# Designing a minibinder for a bacterial MIP18 family-like domain-containing protein

Target sequence: MSTIPTADTATATTAATESGPRPEEMVEALKDVFDPELGYNIVDLGLVYEVEINDDNALITMTLTTPGCPASDMIQGGVRQRLLDMDGIRNVDINLVWDPRWTAQAMSPEAKEYFGIRPDP

Starting binder, 65 residues: SAALMLLYYRLVFRRNRRRFVRDPRLLRRQRRAFARLAARLGPEHADEVRAIYRIIDEIEREANQ

This is the structural model for those sequences.
């Protein structure tokens, strides 16, 4: 099983062709998308596992804090809205995954401090 | 849907008031994101859009105190 990256190391993969935004620009933009229950952006929460761009198609591999979260549709809508506002993205596919399972240890150091989460050794 | 995204922004602004008061750059980014949505909406959503802008304006006023 792949190791879950932490929020401060969300994976950005270079697209096969250079069209549209770079993956790291997409990750930065996703910091504008909030989990409305937690009140924090989804990147710093560690919810974004991988970001890919192929021509004008974005593929976002991400998770949520719990399966069946009431905010699921809102967060996914926020991701689509934010990325479709970027020049060069015309389609956004979201690959919602539950493995690896999210835990609070996936949060960035800043988010862990905000929520009072003790880092694992 | 428009209604779902309007609810999303209402919750974002209402539930994060303290953070936005303390962090004006974050508030400006979220205001811009909401404005992009609002620009795409027809007049049937005008009352809801205005209501959310009132929430944002109140947060901005508090941040300037």
């Amino acid at each position: 099983m792949s190791t879950i990256p932490t929020a401060d190391t969300a994976t950005a993969t270079t697209a096969a062709t250079e069209s549209g935004p770079r993956p790291e620009e997409m990750v930065e933009a996703l910091k504008d998308v909030f989990d409305p229950e937690l009140g924090y952006n989804i990147v710093d929460l560690g919810l974004v596992y991988e970001v890919e761009i192929n021509d004008d198609n974005a593929l976002i591999t991400m998770t949520l804090t719990t399966p069946g979260c009431p905010a699921s549709d809102m967060i996914q809508g926020g991701v689509r809205q934010r990325l479709l506002d970027m020049d060069g993205i015309r389609n956004v596919d979201i690959n919602l995954v539950w493995d690896p399972r999210w835990t609070a240890q996936a949060m960035s150091p800043e988010a862990k401090e905000y929520f009072g989460i003790r880092p694992d050794p | 849907s428009a209604a779902l995204m309007l609810l999303y922004y209402r919750l974002v602004f209402r539930r994060n008031r303290r953070r936005f008061v303390r962090d004006p750059r974050l508030l400006r980014r979220q205001r811009r994101a909401f404005a992009r949505l609002a620009a795409r909406l027809g007049p049937e959503h005008a009352d809801e859009v205005r209501a959310i802008y009132r929430i944002i304006d109140e947060i901005e006023r508090e941040a300037n105190q």

All structures and binding outcomes here are computed predictions, with no experiments behind them.

## 1. A33V

Ala33, in the binder's third helix, only grazes the target's Gln81. Does binding get worse or better with A33V?

Prediction: Much better. Val33 rests against the target's Asp32 and Arg82 and makes a backbone hydrogen bond with Gln81. Its branched side chain probably fills space that alanine leaves empty. This mutant becomes the incumbent, the best design so far and the base for further mutations.

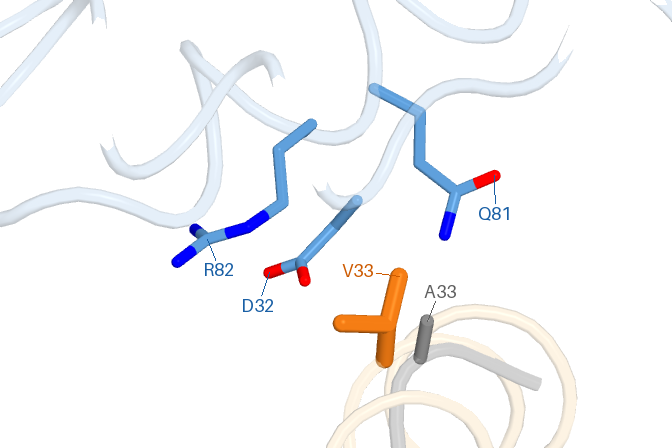
A33V beside the target's Asp32, Gln81 and Arg82, with the old side chain gray, the new one orange and target residues blue. In every panel, a dashed line is a polar contact in that particular model; the text counts only contacts that most of the models share.

## 2. Y8A

Tyr8, in the binder's first helix, hydrogen-bonds to the backbone of the target's Phe34 and lies against Pro36 and Met74. After Y8A, does binding go down?

Prediction: Yes, sharply. The mutant has no reliable bound arrangement. Alanine offers neither ring nor hydroxyl, so it likely removes an anchor between the target's loop and helix.

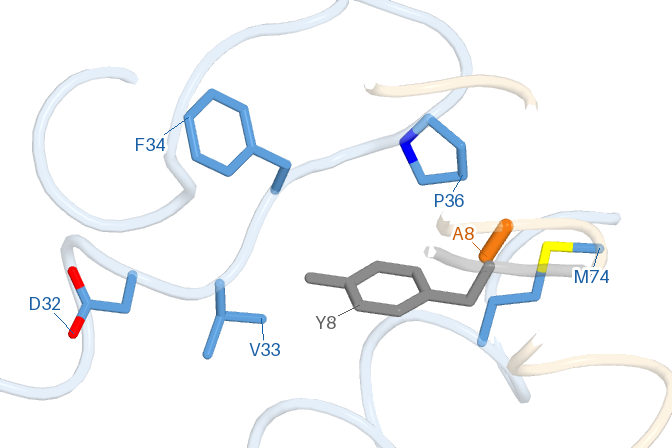
Y8A with the target's Phe34, Pro36 and Met74.

## 3. V12A

The binder's Val12, also in the first helix, touches the target's Phe34. Is V12A a gain-of-affinity mutation?

Prediction: No, it greatly reduces affinity. Ala12 merely brushes the target's Pro36. The binder's Phe20 now meets the target's Phe34, but apparently cannot make up for the lost hydrophobic bulk.

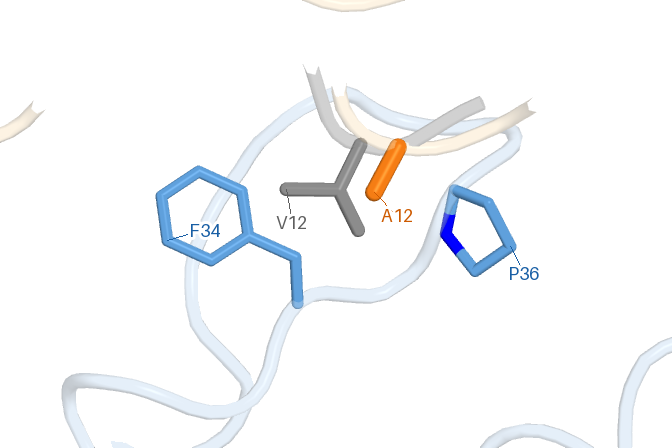
V12A near the target's Phe34 and Pro36.

## 4. V12L and F20W

The binder's Val12 sits against the target's Phe34, which Phe20, in the binder's second helix, hardly reaches. Is this pair favourable for binding?

Prediction: Yes, favourable. Both new side chains contact the target's Phe34, and Leu12 also reaches Pro36. Fuller burial of the target's ring may explain the gain, though this mutant alone cannot divide the credit. Both mutations enter the incumbent.

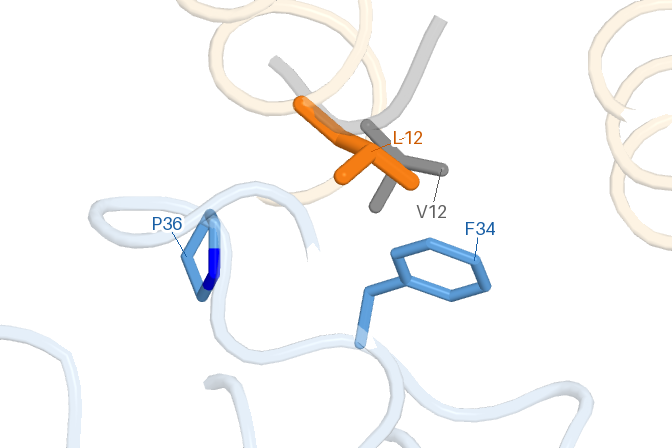
V12L near the target's Phe34 and Pro36.

## 5. W20F

The binder's Trp20 leans on the target's Phe34, and W20F restores the earlier residue while keeping Leu12. Is it an upgrade over the incumbent?

Prediction: No, a downgrade. Phe20 makes no lasting contact with the target. This isolates a contribution from tryptophan, whose larger ring system probably spans the gap better. Trp20 stays.

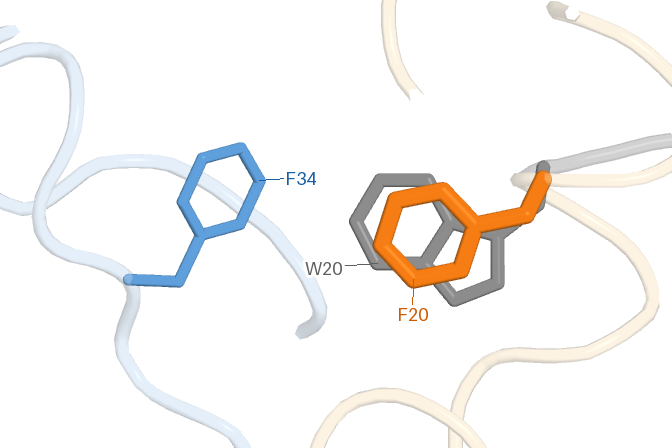
W20F beside the target's Phe34.

## 6. Q30L

Gln30, in the binder's third helix, hydrogen-bonds to the backbone of the target's Asp32 and touches Phe34. Does Q30L weaken or strengthen binding?

Prediction: It weakens binding greatly. Leu30 still touches the target's Phe34 but cannot make the side-chain hydrogen bond. The binder's Leu4, Met5 and Leu7 also lose contacts, suggesting that glutamine helps seat the whole binder.

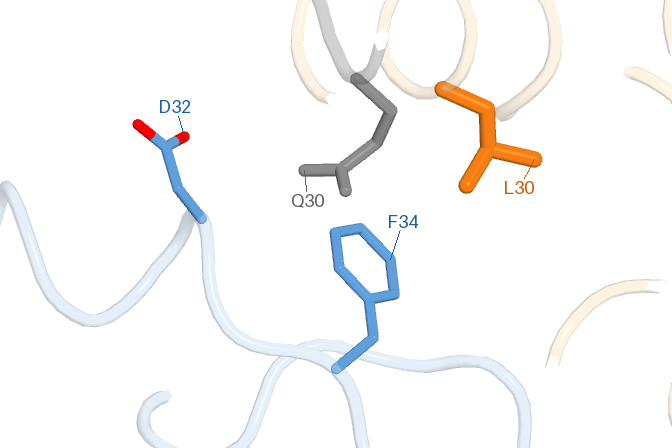
Q30L with the target's Asp32 and Phe34.

## 7. Q30N and R36Q

The binder's Gln30 engages the target's Asp32 backbone and Phe34. Further along the same helix, Arg36 forms a salt bridge with the target's Asp85. Does binding drop after these mutations?

Prediction: Yes, steeply, and the binder's placement becomes uncertain. Asparagine keeps the amide but shortens its reach, while glutamine lacks arginine's charge. Either change could be responsible.

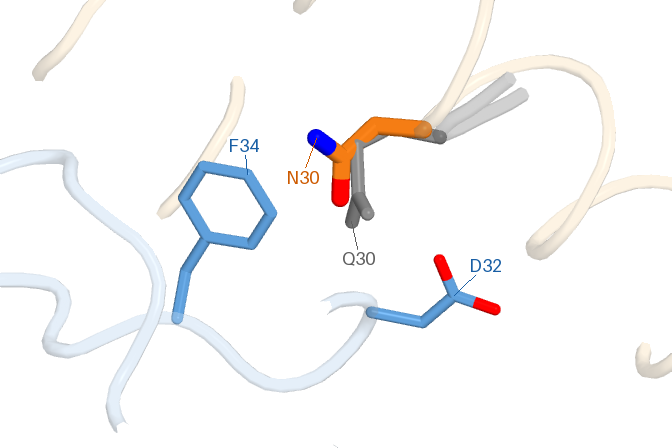
Q30N with the target's Asp32 and Phe34.

## 8. L7V and N16S

Leu7, in the binder's first helix, touches the target's Met74. Asn16, in the following loop, hydrogen-bonds to the backbone of the target's Pro36 and Gly39. Does this pair gain affinity?

Prediction: No, it loses a great deal. Val7 still meets the target's Met74, but Ser16 loses the hydrogen bonds and scarcely reaches Gly39. Serine may be too short, although L7V could also contribute.

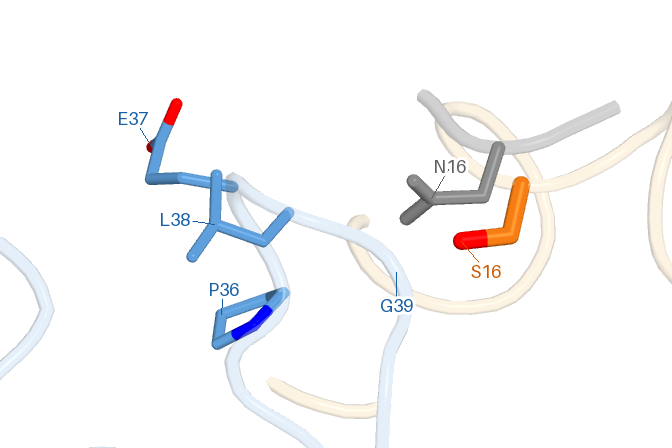
N16S beside the target's loop from Pro36 to Gly39.

## 9. L4F

Leu4, near the start of the binder's first helix, rests on the target's Asp73 and Met74. Is L4F a favourable change?

Prediction: No, strongly unfavourable. No dependable complex emerges. Phenylalanine is also hydrophobic, so leucine's shape may be what matters, but there are no trustworthy contacts to confirm this.

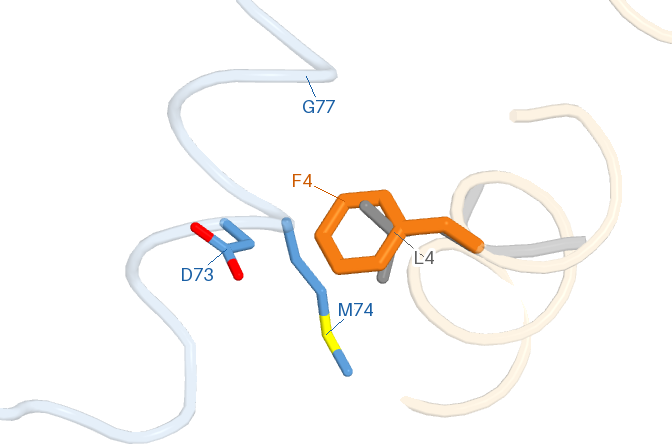
L4F laid onto the earlier design's pose, near the target's Asp73, Met74 and Gly77.

## 10. L12V and R19F

The binder's Leu12 touches the target's Phe34 and Pro36. Arg19, in the binder's second helix, hydrogen-bonds to the target's Gly39 backbone and lies against Gly39, Tyr40 and Tyr114. Is this mutant an upgrade?

Prediction: Yes, an upgrade. Val12 keeps only the contact with the target's Phe34. Phe19 gives up the hydrogen bond and nestles among the target's Phe34, Tyr40 and Tyr114. A ring plausibly suits this aromatic patch, though neither mutation is tested alone here. Both enter the incumbent.

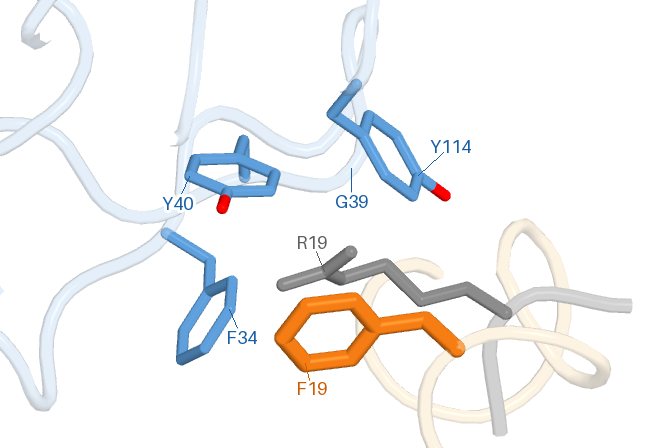
R19F among the target's Phe34, Gly39, Tyr40 and Tyr114.

## 11. R15W

Arg15, at the end of the binder's first helix, lightly brushes the target's Pro36 and Glu37. Is binding worse or better with R15W?

Prediction: Much worse, with no convincing bound position. Arginine's slight contacts do not explain so large a loss. Its positive charge may help near the target's Glu37, or tryptophan may fit poorly.

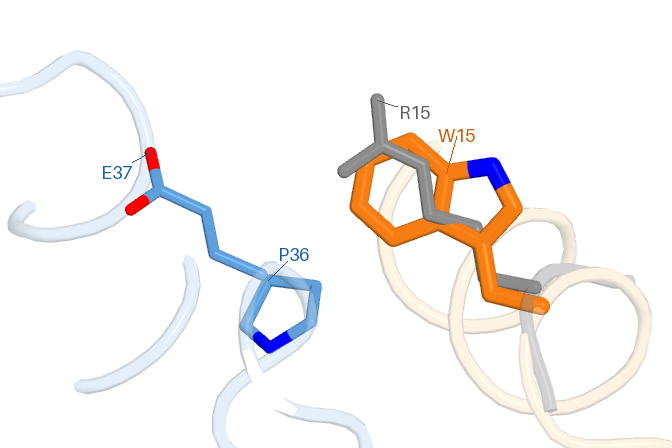
R15W near the target's Pro36 and Glu37.

## 12. Y8F and L37R

The binder's Tyr8 hydrogen-bonds to the target's Phe34 backbone and touches Pro36 and Met74. Leu37, in the binder's third helix, just reaches the target's Gln81. Does binding fall with this pair?

Prediction: Yes, a long way, and the complex cannot be modelled reliably. Phe8 keeps the ring but lacks the hydrogen-bonding hydroxyl. That is a plausible cause, but the binder's new Arg37 could be harmful too.

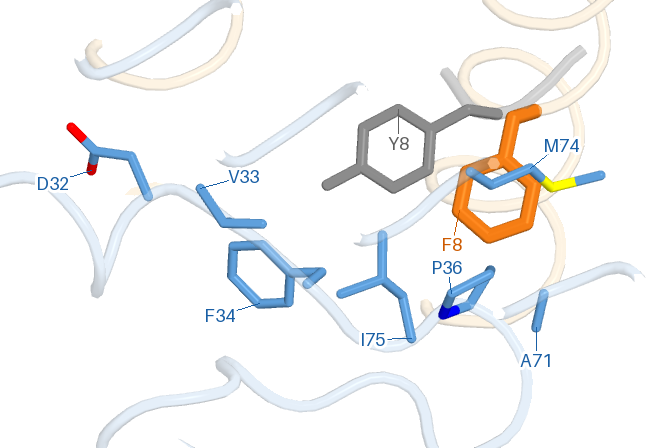
Y8F laid onto the earlier design's pose, near the target's Phe34, Pro36 and Met74.

## 13. L11H and R15D

In the binder's first helix, Leu11 lies against the target's Pro36 and Met74, while Arg15 skims Pro36 and Glu37. Do these mutations raise affinity?

Prediction: No, they lower it markedly. His11 retains only the target's Met74, and Asp15 has no stable partner. Histidine may be too polar for this hydrophobic spot, and aspartate may be repelled by the target's Glu37. The two effects cannot be separated.

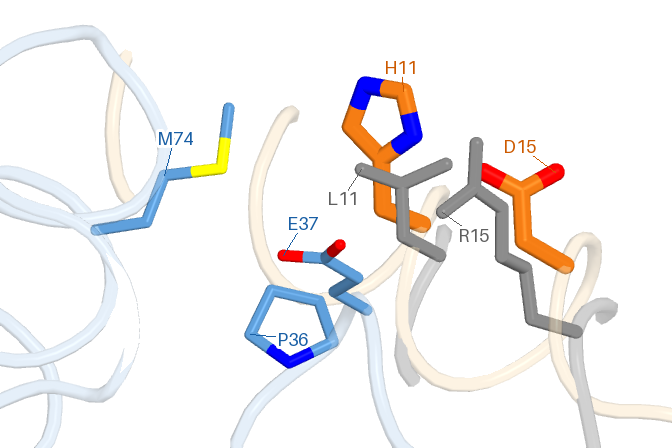
L11H and R15D with the target's Pro36, Glu37 and Met74.

## 14. L4Y and L37Y

The binder's Leu4 contacts the target's Asp73 and Met74, and its Leu37 grazes the target's Gln81. Are tyrosines favourable here?

Prediction: No, the pair is very unfavourable. Tyr4 keeps leucine's partners and Tyr37 settles against the target's Gln81, but the binder's Tyr9 and Val33 lose their hydrogen bonds to that glutamine. The new rings may disturb the existing fit, with neither individually implicated.

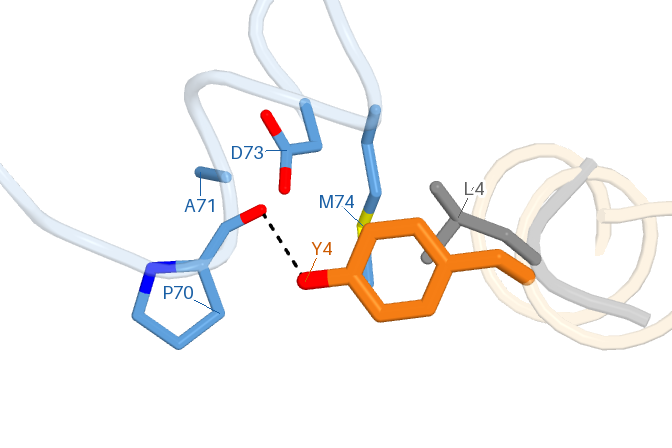
L4Y near the target's Pro70, Ala71, Asp73 and Met74.

## 15. M5S and R40T

Met5, in the binder's first helix, covers the target's Gly77. Arg40, in its third, forms a salt bridge with the target's Asp85. Does this mutant improve on the incumbent?

Prediction: No, it is a major downgrade, lacking a credible bound arrangement. Serine probably cannot cover the surface that glycine leaves open, and threonine cannot form a salt bridge. Either loss might be enough.

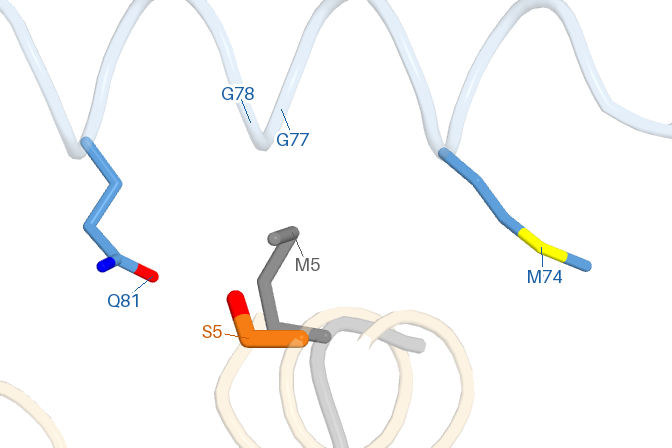
M5S near the target's Met74, Gly77, Gly78 and Gln81.

## 16. F19R and R32D

The binder's Phe19 sits among the target's Phe34, Tyr40 and Tyr114. Arg32, in the binder's third helix, has no persistent target contact. Does this pair make binding worse or better?

Prediction: Far worse, leaving the binder's position unresolved. Earlier incumbents accommodate Arg19, so losing the ring may not be the whole explanation. Reversing the charge at binder position 32 could also be costly near the target's acidic residues.

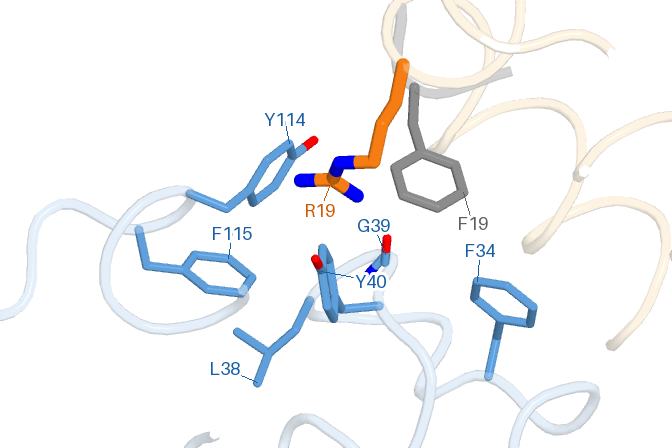
F19R laid onto the earlier design's pose, near the target's Phe34, Tyr40, Tyr114 and Phe115.

## 17. L4A and F19R

The binder's Leu4 touches the target's Asp73 and Met74, and its Phe19 meets the target's Phe34, Tyr40 and Tyr114. Does binding go down after these mutations?

Prediction: Yes, substantially, and no trustworthy complex forms. The mutant probably gives up hydrophobic contact in separate patches at once, so neither mutation can take the blame alone.

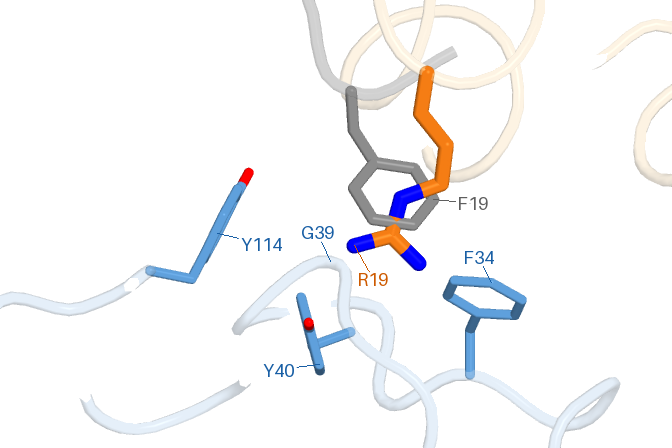
F19R with the target's Phe34, Gly39, Tyr40 and Tyr114.

## 18. R36F

The binder's Arg36 lies against the target's Asp85 and forms a salt bridge with it. Is R36F a gain-of-affinity mutation?

Prediction: No, affinity falls sharply. Phe36 still touches the target's Asp85, but the salt bridge is gone. With no accompanying mutation, this suggests that the site needs positive charge more than bulk.

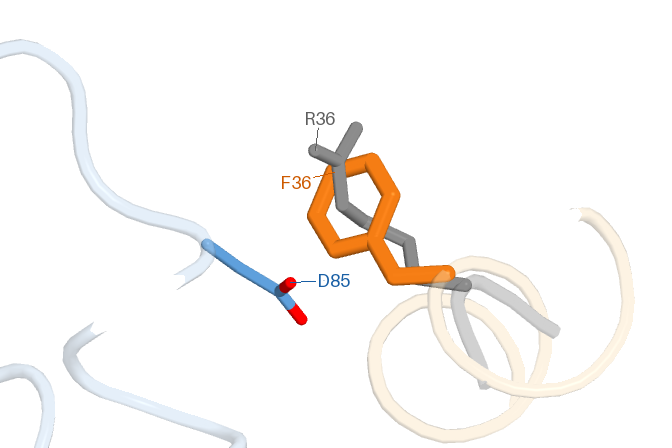
R36F beside the target's Asp85.

## What the predictions favour

The best design is mutant 10, which carries R19F, F20W and A33V, with position 12 back to valine. It has a confidently modelled interface and is predicted to bind far better than the starting design.

Final sequence: SAALMLLYYRLVFRRNRRFWVRDPRLLRRQRRVFARLAARLGPEHADEVRAIYRIIDEIEREANQ

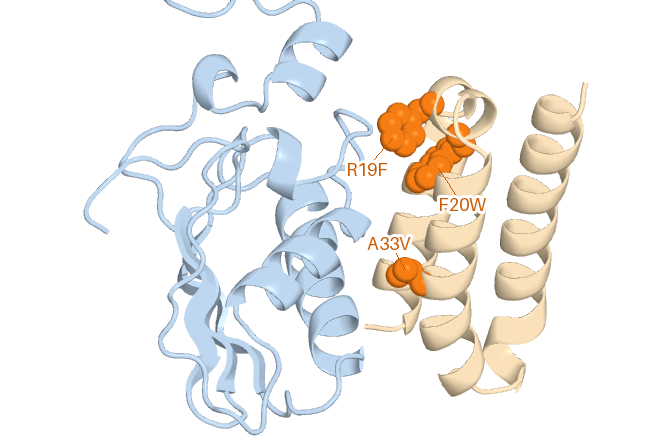
The whole final complex, with the target pale blue, the binder pale orange and side chains that differ from the start as orange spheres.

The predictions favour hydrophobic cover around the target's Phe34, from valine or leucine at binder position 12, tryptophan at 20 and probably phenylalanine at 19. Valine at binder position 33 fills out the contact with the target's Asp32 and Arg82. The binder's Leu4, Leu7 and Leu11 cover the target's Met74, and its Met5 covers Gly77, though of these only Leu4 is mutated alone.

Well-placed polar groups appear just as important. The binder's Tyr8, Gln30 and Asn16 hydrogen-bond to the target's backbone at Phe34, Asp32 and Gly39, respectively, and its Tyr9 bonds to the target's Gln81. The binder's Arg29 pairs with the target's Asp32, and its Arg36 and Arg40 pair with Asp85. Arginine is also preferred over tryptophan at binder position 15, despite little direct contact.

The predictions argue against shrinking binder positions 8 and 12 to alanine, placing phenylalanine at 4, or trading the hydrogen bond at 30 or the salt bridge at 36 for hydrophobic contact. They favour added bulk where it closes a gap while leaving those polar anchors in place.